# Minibinder mutations at an arginine-rich surface of holo-[acyl-carrier-protein] synthase

Target, bacterial holo-[acyl-carrier-protein] synthase: MIGGIGVDIMEIDRIKRALERHPRLLKRVFTPQEEAYCLAKPRPEVSLAARWAAKEAVFKVLGLRRGELRWREIEVLSNNWGAPRVRLHGRLAELARSLGIKEITLSLSHSREYAVAVAIGVGTSVDARTPT

Starting minibinder, 93 residues: NEVMKFAKAFAVIVSRIKDPEERKDLEKDLAEFKENEEDPEESKMALLVSLQQAVQNKSPAISAASRALQDGYDNGEDFDDVYAEVLDILDNN

The two are predicted to dock like this:
Amino acid sequence: MIGGIGVDIMEIDRIKRALERHPRLLKRVFTPQEEAYCLAKPRPEVSLAARWAAKEAVFKVLGLRRGELRWREIEVLSNNWGAPRVRLHGRLAELARSLGIKEITLSLSHSREYAVAVAIGVGTSVDARTPT
Amino acid sequence: NEVMKFAKAFAVIVSRIKDPEERKDLEKDLAEFKENEEDPEESKMALLVSLQQAVQNKSPAISAASRALQDGYDNGEDFDDVYAEVLDILDNN
């Protein structure tokens, strides 16, 4: 069952400029694993912007406002050659469970100028959507 | 000016953070924001993200003030009005 959907679009150059001007921002938003993965890419700003958009999309799935964001509690896991996955930590993991969200499915894409992320909360919360 | 209005609201929230290392880091970010006038919207975004990370487990008042600043930015509100709201949250909690 679908328990929520979030989408976000991010201008890649906006993220690039923000990180160049505010280097401390990188470690405030991204986990060490996300940082290592993205910085190893030929165009790190693309991967970073996509993961920023992913975190914002996940926040929307969870119904959070931007002032409630816990950026590093949303981790985008980069598997070998498949689709990226979301791992939630700490209070966001607890929140997802309380909302009946078992999994967050993620899809990322980009053009030359923009990165986009779609996140879908997938739940088995039968008590929320059933019965007939 | 708009840079100073945002900076004022941000500064009052930071002043209430008790951890001196987090406060000092955010004060450095604010100083860089005041000196970088070429792209204030991206600098405001960076400051807001930095603030959100720093206040995650702080008092309810500091967290609520941070949310009010973020909401004001997101909604294009006048930062004199946002500052008044931030102060009310911080002083009445």

The site combined hydrophobic target residues, including L25, W52 and W71, with many arginines, among them R14, R17, R21, R24, R28 and R66. In the starting design, binder helix 3 lay against the hydrophobic residues, helix 2 faced target R24 and R28, and helix 4 reached target R66 and G67. All structures and effects on binding were computed, each outcome reflecting how a structure prediction model rated the interface; none was measured.

Each variant was built on and compared with the template, the best design up to that point. Residues belong to the binder unless marked as the target's.

## Helix 3 and its flanking helices

K28E left predicted affinity about the same. On helix 2, K28 had only grazed target R24, whereas the glutamate formed a salt bridge with it. The bridge between D39 and target R17 disappeared, however, which may have offset the gain. The starting design remained the template.

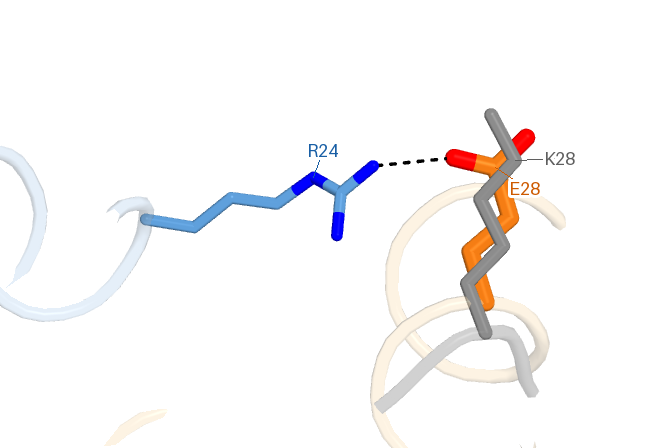
K28E beside target R24, with the old side chain in gray, the new one in orange and the target in blue. Only one of the repeated predictions is pictured each time, with dashes for its possible hydrogen bonds; only those that persist from model to model count as bonds in the text.

With V49G+Q52E, predicted affinity fell sharply. On helix 3, V49 had rested against target L25, W52 and W71, while Q52 had hydrogen-bonded to target W71 and the backbone of target R66. The variant could not be placed reliably. Glycine removes a hydrophobic side chain and destabilizes helices, and glutamate lacks the amide's hydrogen-bond donor, so either mutation could have been responsible.

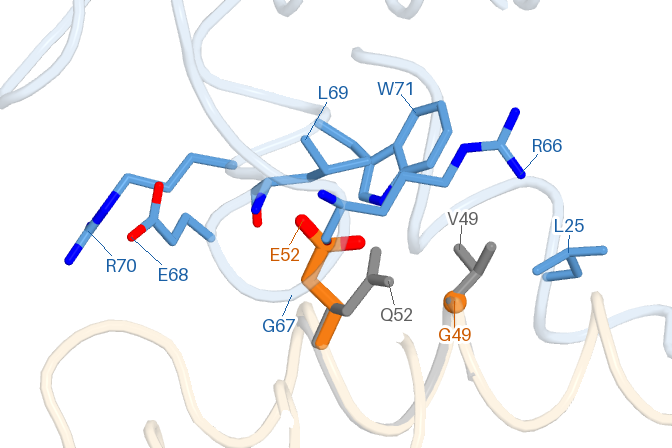
V49G+Q52E laid onto the template's pose, with target L25, R66, G67, E68, L69, R70 and W71.

Predicted affinity fell with D25W+D74Y. D25 on helix 2 had made slight contact with target R24 and R28, and D74 on helix 4 had formed a salt bridge with target R66. The new binding mode was uncertain, but replacing two acids with bulky aromatics plausibly weakened the charge match to this basic surface.

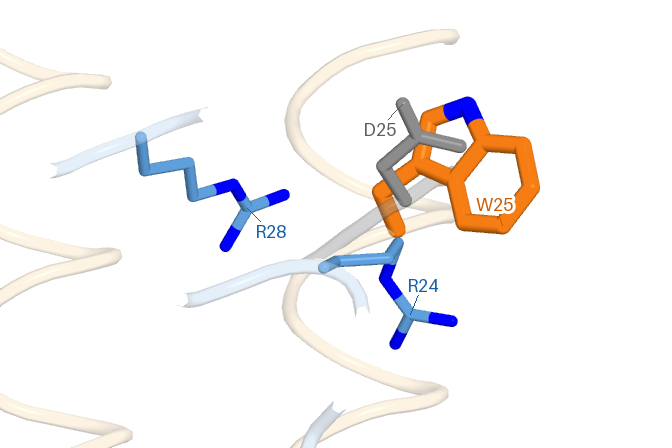
D25W with target R24 and R28.

V55I produced a large rise in predicted affinity. V55 on helix 3 had no consistent target contact, whereas isoleucine, one carbon larger, reached target G67, where the absence of a side chain allows close approach to the backbone. Elsewhere, D25 gained a salt bridge with target R28, and E32 gained contacts with target H22 and the backbone of target R24. Some contacts were lost, including the bridge from E38 to target R21, so the benefit may have involved a broader resettling of the interface. This variant became the template.

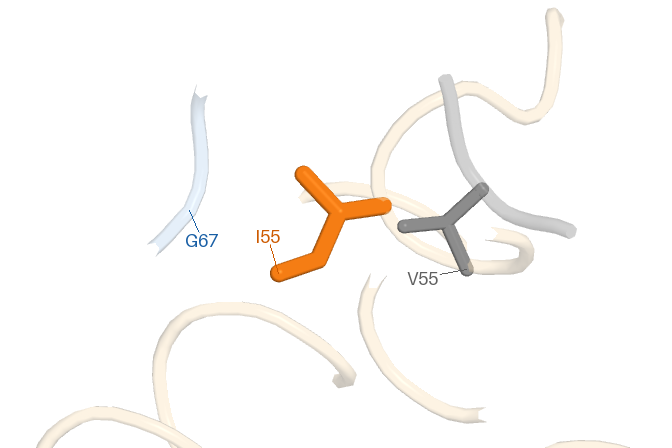
V55I with target G67.

Q52T made no appreciable difference to predicted affinity. The glutamine had contacted target L69 and hydrogen-bonded to target W71, while the shorter threonine only brushed these residues and target R66. New contacts, including L48 against target R66 and a hydrogen bond from Q70 to the backbone of target G67, may have compensated. The template kept Q52.

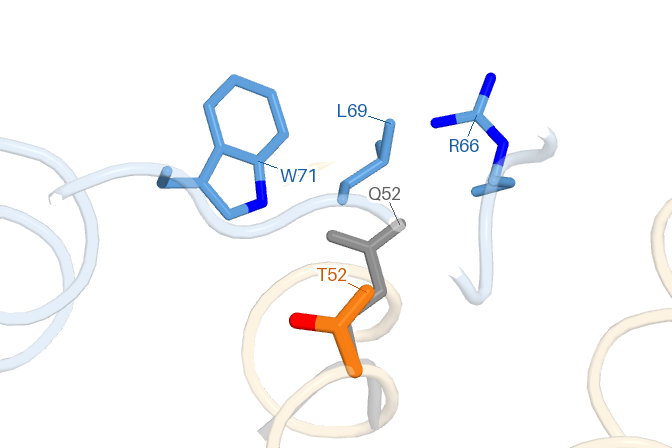
Q52T with target R66, L69 and W71.

## Helices 2 and 3 along target R14 to V29

For D25E+V49Y, predicted affinity fell steeply. V49 had sat among target L25, R28, V29, W52 and W71, and D25 had formed salt bridges with target R24 and R28. No dependable pose emerged. Tyrosine may have been too large for the space around the valine, although its effect could not be separated from that of the longer acid.

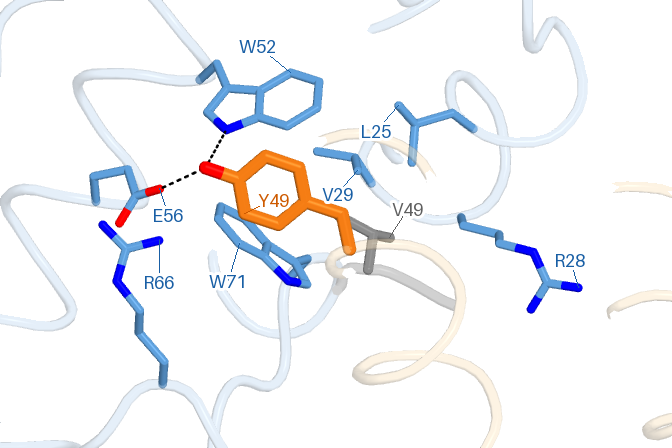
V49Y with target L25, R28, V29, W52, E56, R66 and W71.

D29E+A46H caused a large fall in predicted affinity. D29 on helix 2 had paired with target R24 and R28, and A46 on helix 3 had lain against target H22. The variant's position on the target was unresolved. An imidazole may have crowded a space suited to a methyl group, or the extra methylene may have displaced the carboxylate from its partners.

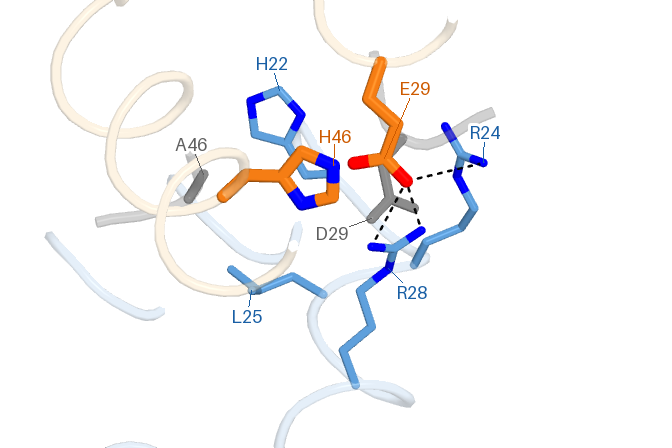
D29E+A46H with target H22, R24, L25 and R28.

Predicted affinity dropped far below the template's with D25E+D29W. Both aspartates, about a helical turn apart, had formed salt bridges with target R24 and R28. The new contacts could not be assigned with confidence, but lengthening one acid and replacing the other with an indole probably disrupted this charged cluster.

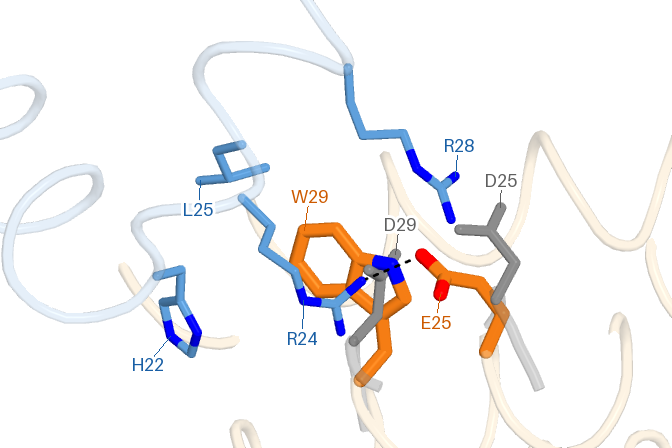
D25E+D29W with target H22, R24, L25 and R28.

E42Q+Q53D lowered predicted affinity greatly. Early in helix 3, the neutral Q42 exchanged the glutamate's salt bridges with target R17 and R21 for hydrogen bonds to the backbone of target R14 and A18. Further along, Q53 had only skimmed target R28, whereas D53 formed salt bridges with target R28 and R72. D25 meanwhile lost its bridge to target R28. Either the missing charge at position 42 or competition for that arginine could have outweighed the new pairs.

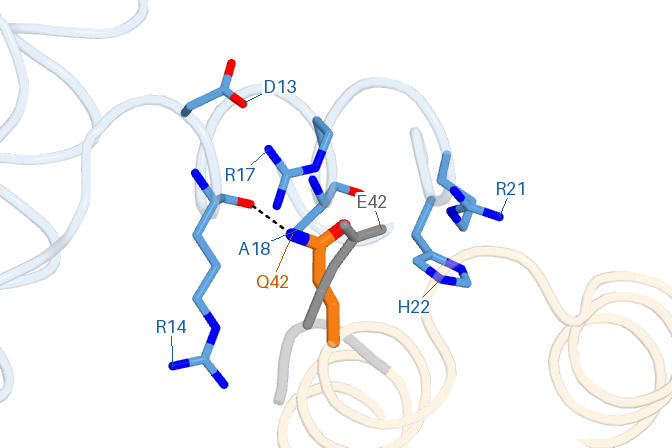
E42Q with target D13, R14, R17, A18, R21 and H22.

With D25E alone, predicted affinity fell sharply. The aspartate had bridged target R24 and R28, and its backbone had hydrogen-bonded to target R24. Glutamate retained only the salt bridge to target R24, and E32 lost contacts with target H22 and R24. Because the charge was unchanged, side-chain length appeared to matter here. This mutation could also have sufficed to explain the falls with D25E+V49Y and D25E+D29W.

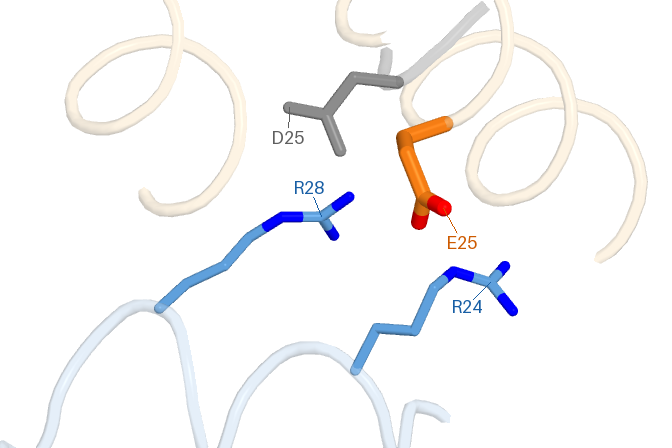
D25E with target R24 and R28.

E41P brought a steep fall in predicted affinity. E41, near the start of helix 3, had leaned on target R14, while proline made no lasting target contact. P40 and S43 gained contacts with target R21 and H22, respectively, but D25 and E32 lost hydrogen bonds to target R24. Proline's constrained backbone may have shifted how helices 2 and 3 met the target.

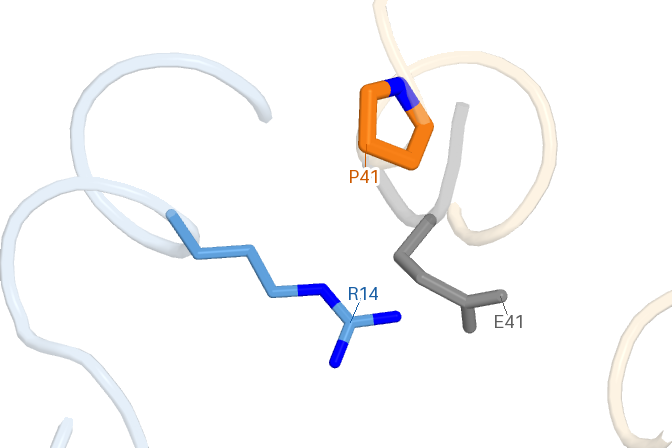
E41P with target R14.

## The rim and the start of helix 3

Predicted affinity rose with Q70F. On helix 4, the glutamine had touched target R66 and hydrogen-bonded to its backbone. Phenylalanine gave up that bond and lay across target R66 and G67, and Q52 regained a hydrogen bond to the backbone of target R66. A flat ring plausibly suited the arginine's long side chain and the exposed glycine backbone. Q70F was carried forward with V55I.

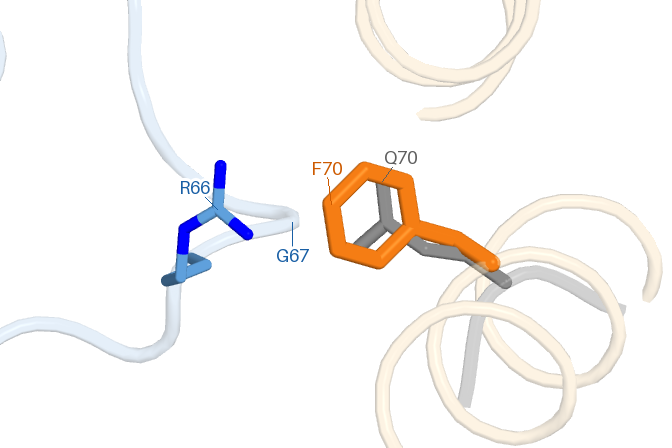
Q70F with target R66 and G67.

K28A+N57S raised predicted affinity. K28 had held a positive charge near target R24, and alanine kept the contact without that charge. Relief of repulsion was at most a partial explanation, since K28E had also removed the lysine, on an earlier template, without benefit. Loop position 57 had no persistent target contact before or after. Neither mutation could be credited alone, and both entered the template.

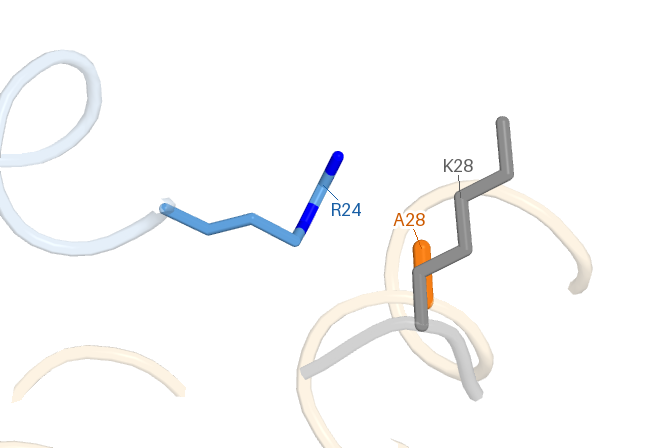
K28A with target R24.

D29V led to a fall in predicted affinity. Valine still touched target R24 and R28 but could not reproduce the aspartate's salt bridges, and D25 also lost its bridge and hydrogen bond to target R24. Polar contacts gained by E32, Q53 and Q56 evidently did not compensate, suggesting that position 29 contributed through charge as well as shape.

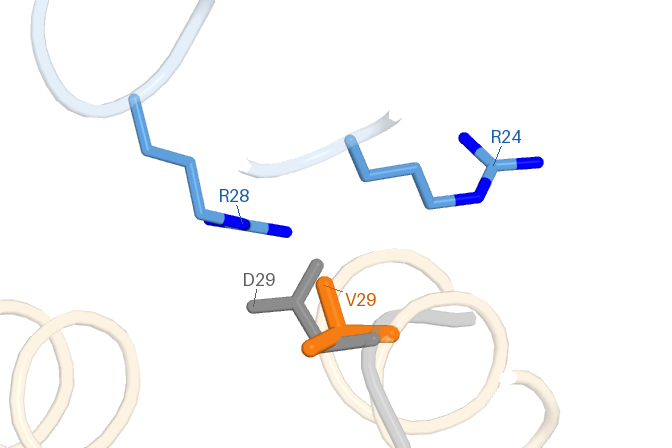
D29V with target R24 and R28.

Predicted affinity held steady with R67M. On helix 4, a salt bridge to target E68 gave way to methionine packing against target R65, G67 and E68, while E37 lost its bridge to target R21. Packing and charge pairing seemed roughly interchangeable at position 67, and the template kept the arginine.

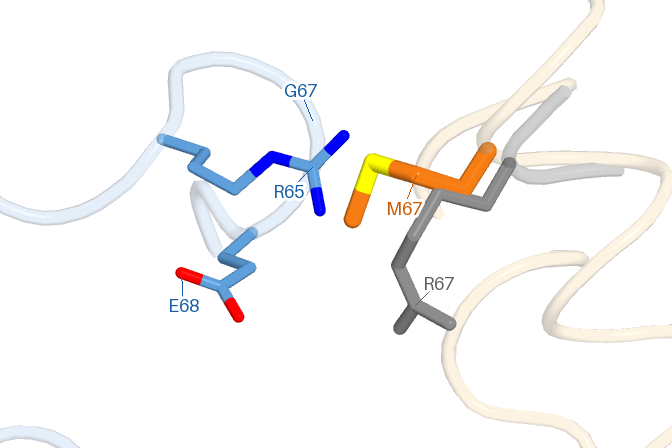
R67M with target R65, G67 and E68.

S43K+D74E left predicted affinity essentially unchanged. On helix 3, the serine's hydrogen bond to target H22 became a glancing lysine contact. E74 preserved the aspartate's salt bridge with target R66, suggesting that acid length mattered less here than at position 25. Neither mutation was retained.

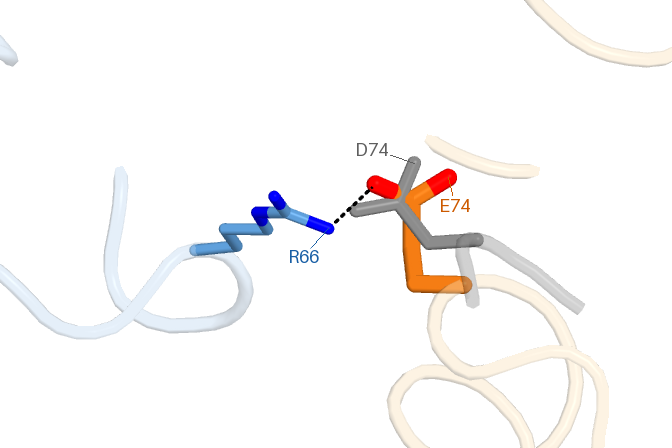
D74E with target R66.

With F33H+M45R, predicted affinity fell. At loop position 33, histidine met target H22 as phenylalanine had. On helix 3, M45 had contacted target M10, R14 and W52, but arginine kept only the tryptophan contact, and the E42 salt bridge moved from target R17 to target R14. A positive charge probably fitted poorly in this partly hydrophobic, already basic patch, though M45R was not tested alone.

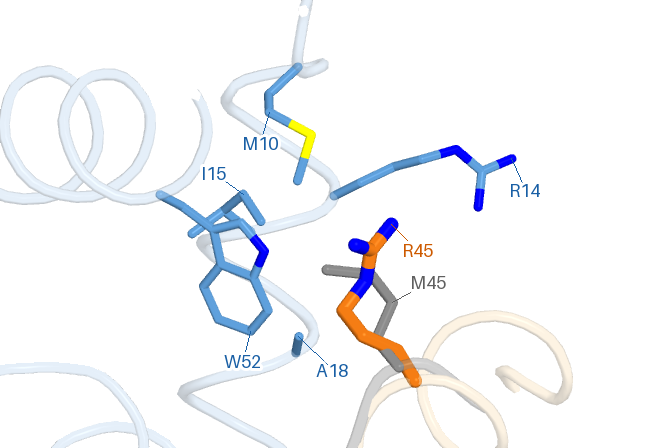
M45R with target M10, R14, I15, A18 and W52.

## The whole interface

The best design carried K28A+V55I+N57S+Q70F. Its interface was modelled with confidence, and its predicted affinity was far above that of the starting design.

Final sequence: NEVMKFAKAFAVIVSRIKDPEERKDLEADLAEFKENEEDPEESKMALLVSLQQAIQSKSPAISAASRALFDGYDNGEDFDDVYAEVLDILDNN

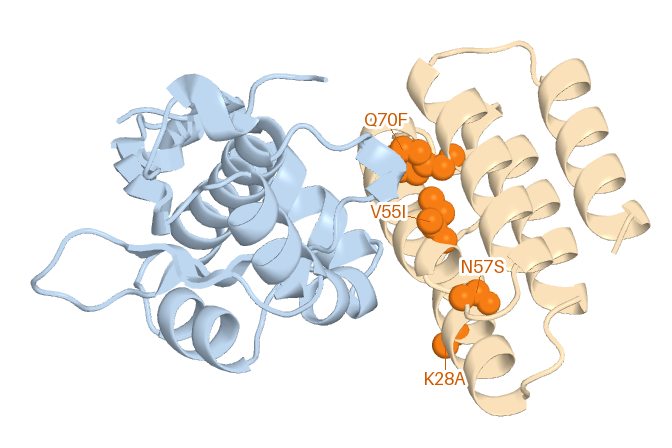
The final complex, with the target in pale blue, the binder in pale orange and side chains that differ from the start as orange spheres.

The predictions favored a hydrophobic center on helix 3, flanked by acids. M45, A46 and V49 covered target M10, L25, V29, W52 and W71, and every variant that changed their size or charge fared worse, although each also carried a second mutation. Nonpolar packing near target R66 and G67, from isoleucine at position 55 and phenylalanine at 70, gave the gains traceable to single mutations.

Among the acids, the predictions favored the short aspartate at 25 and a retained aspartate at 29, both facing target R24 and R28. Less directly, they supported glutamate at 42 near target R17, either acid at 74 for target R66, and alanine at 28 together with serine at 57. Positions 43, 52 and 67 tolerated some change. The changes to avoid, by these predictions, were lengthening D25, removing the flanking negative charges, placing proline at 41 and, more tentatively, hollowing out, crowding or charging the hydrophobic center.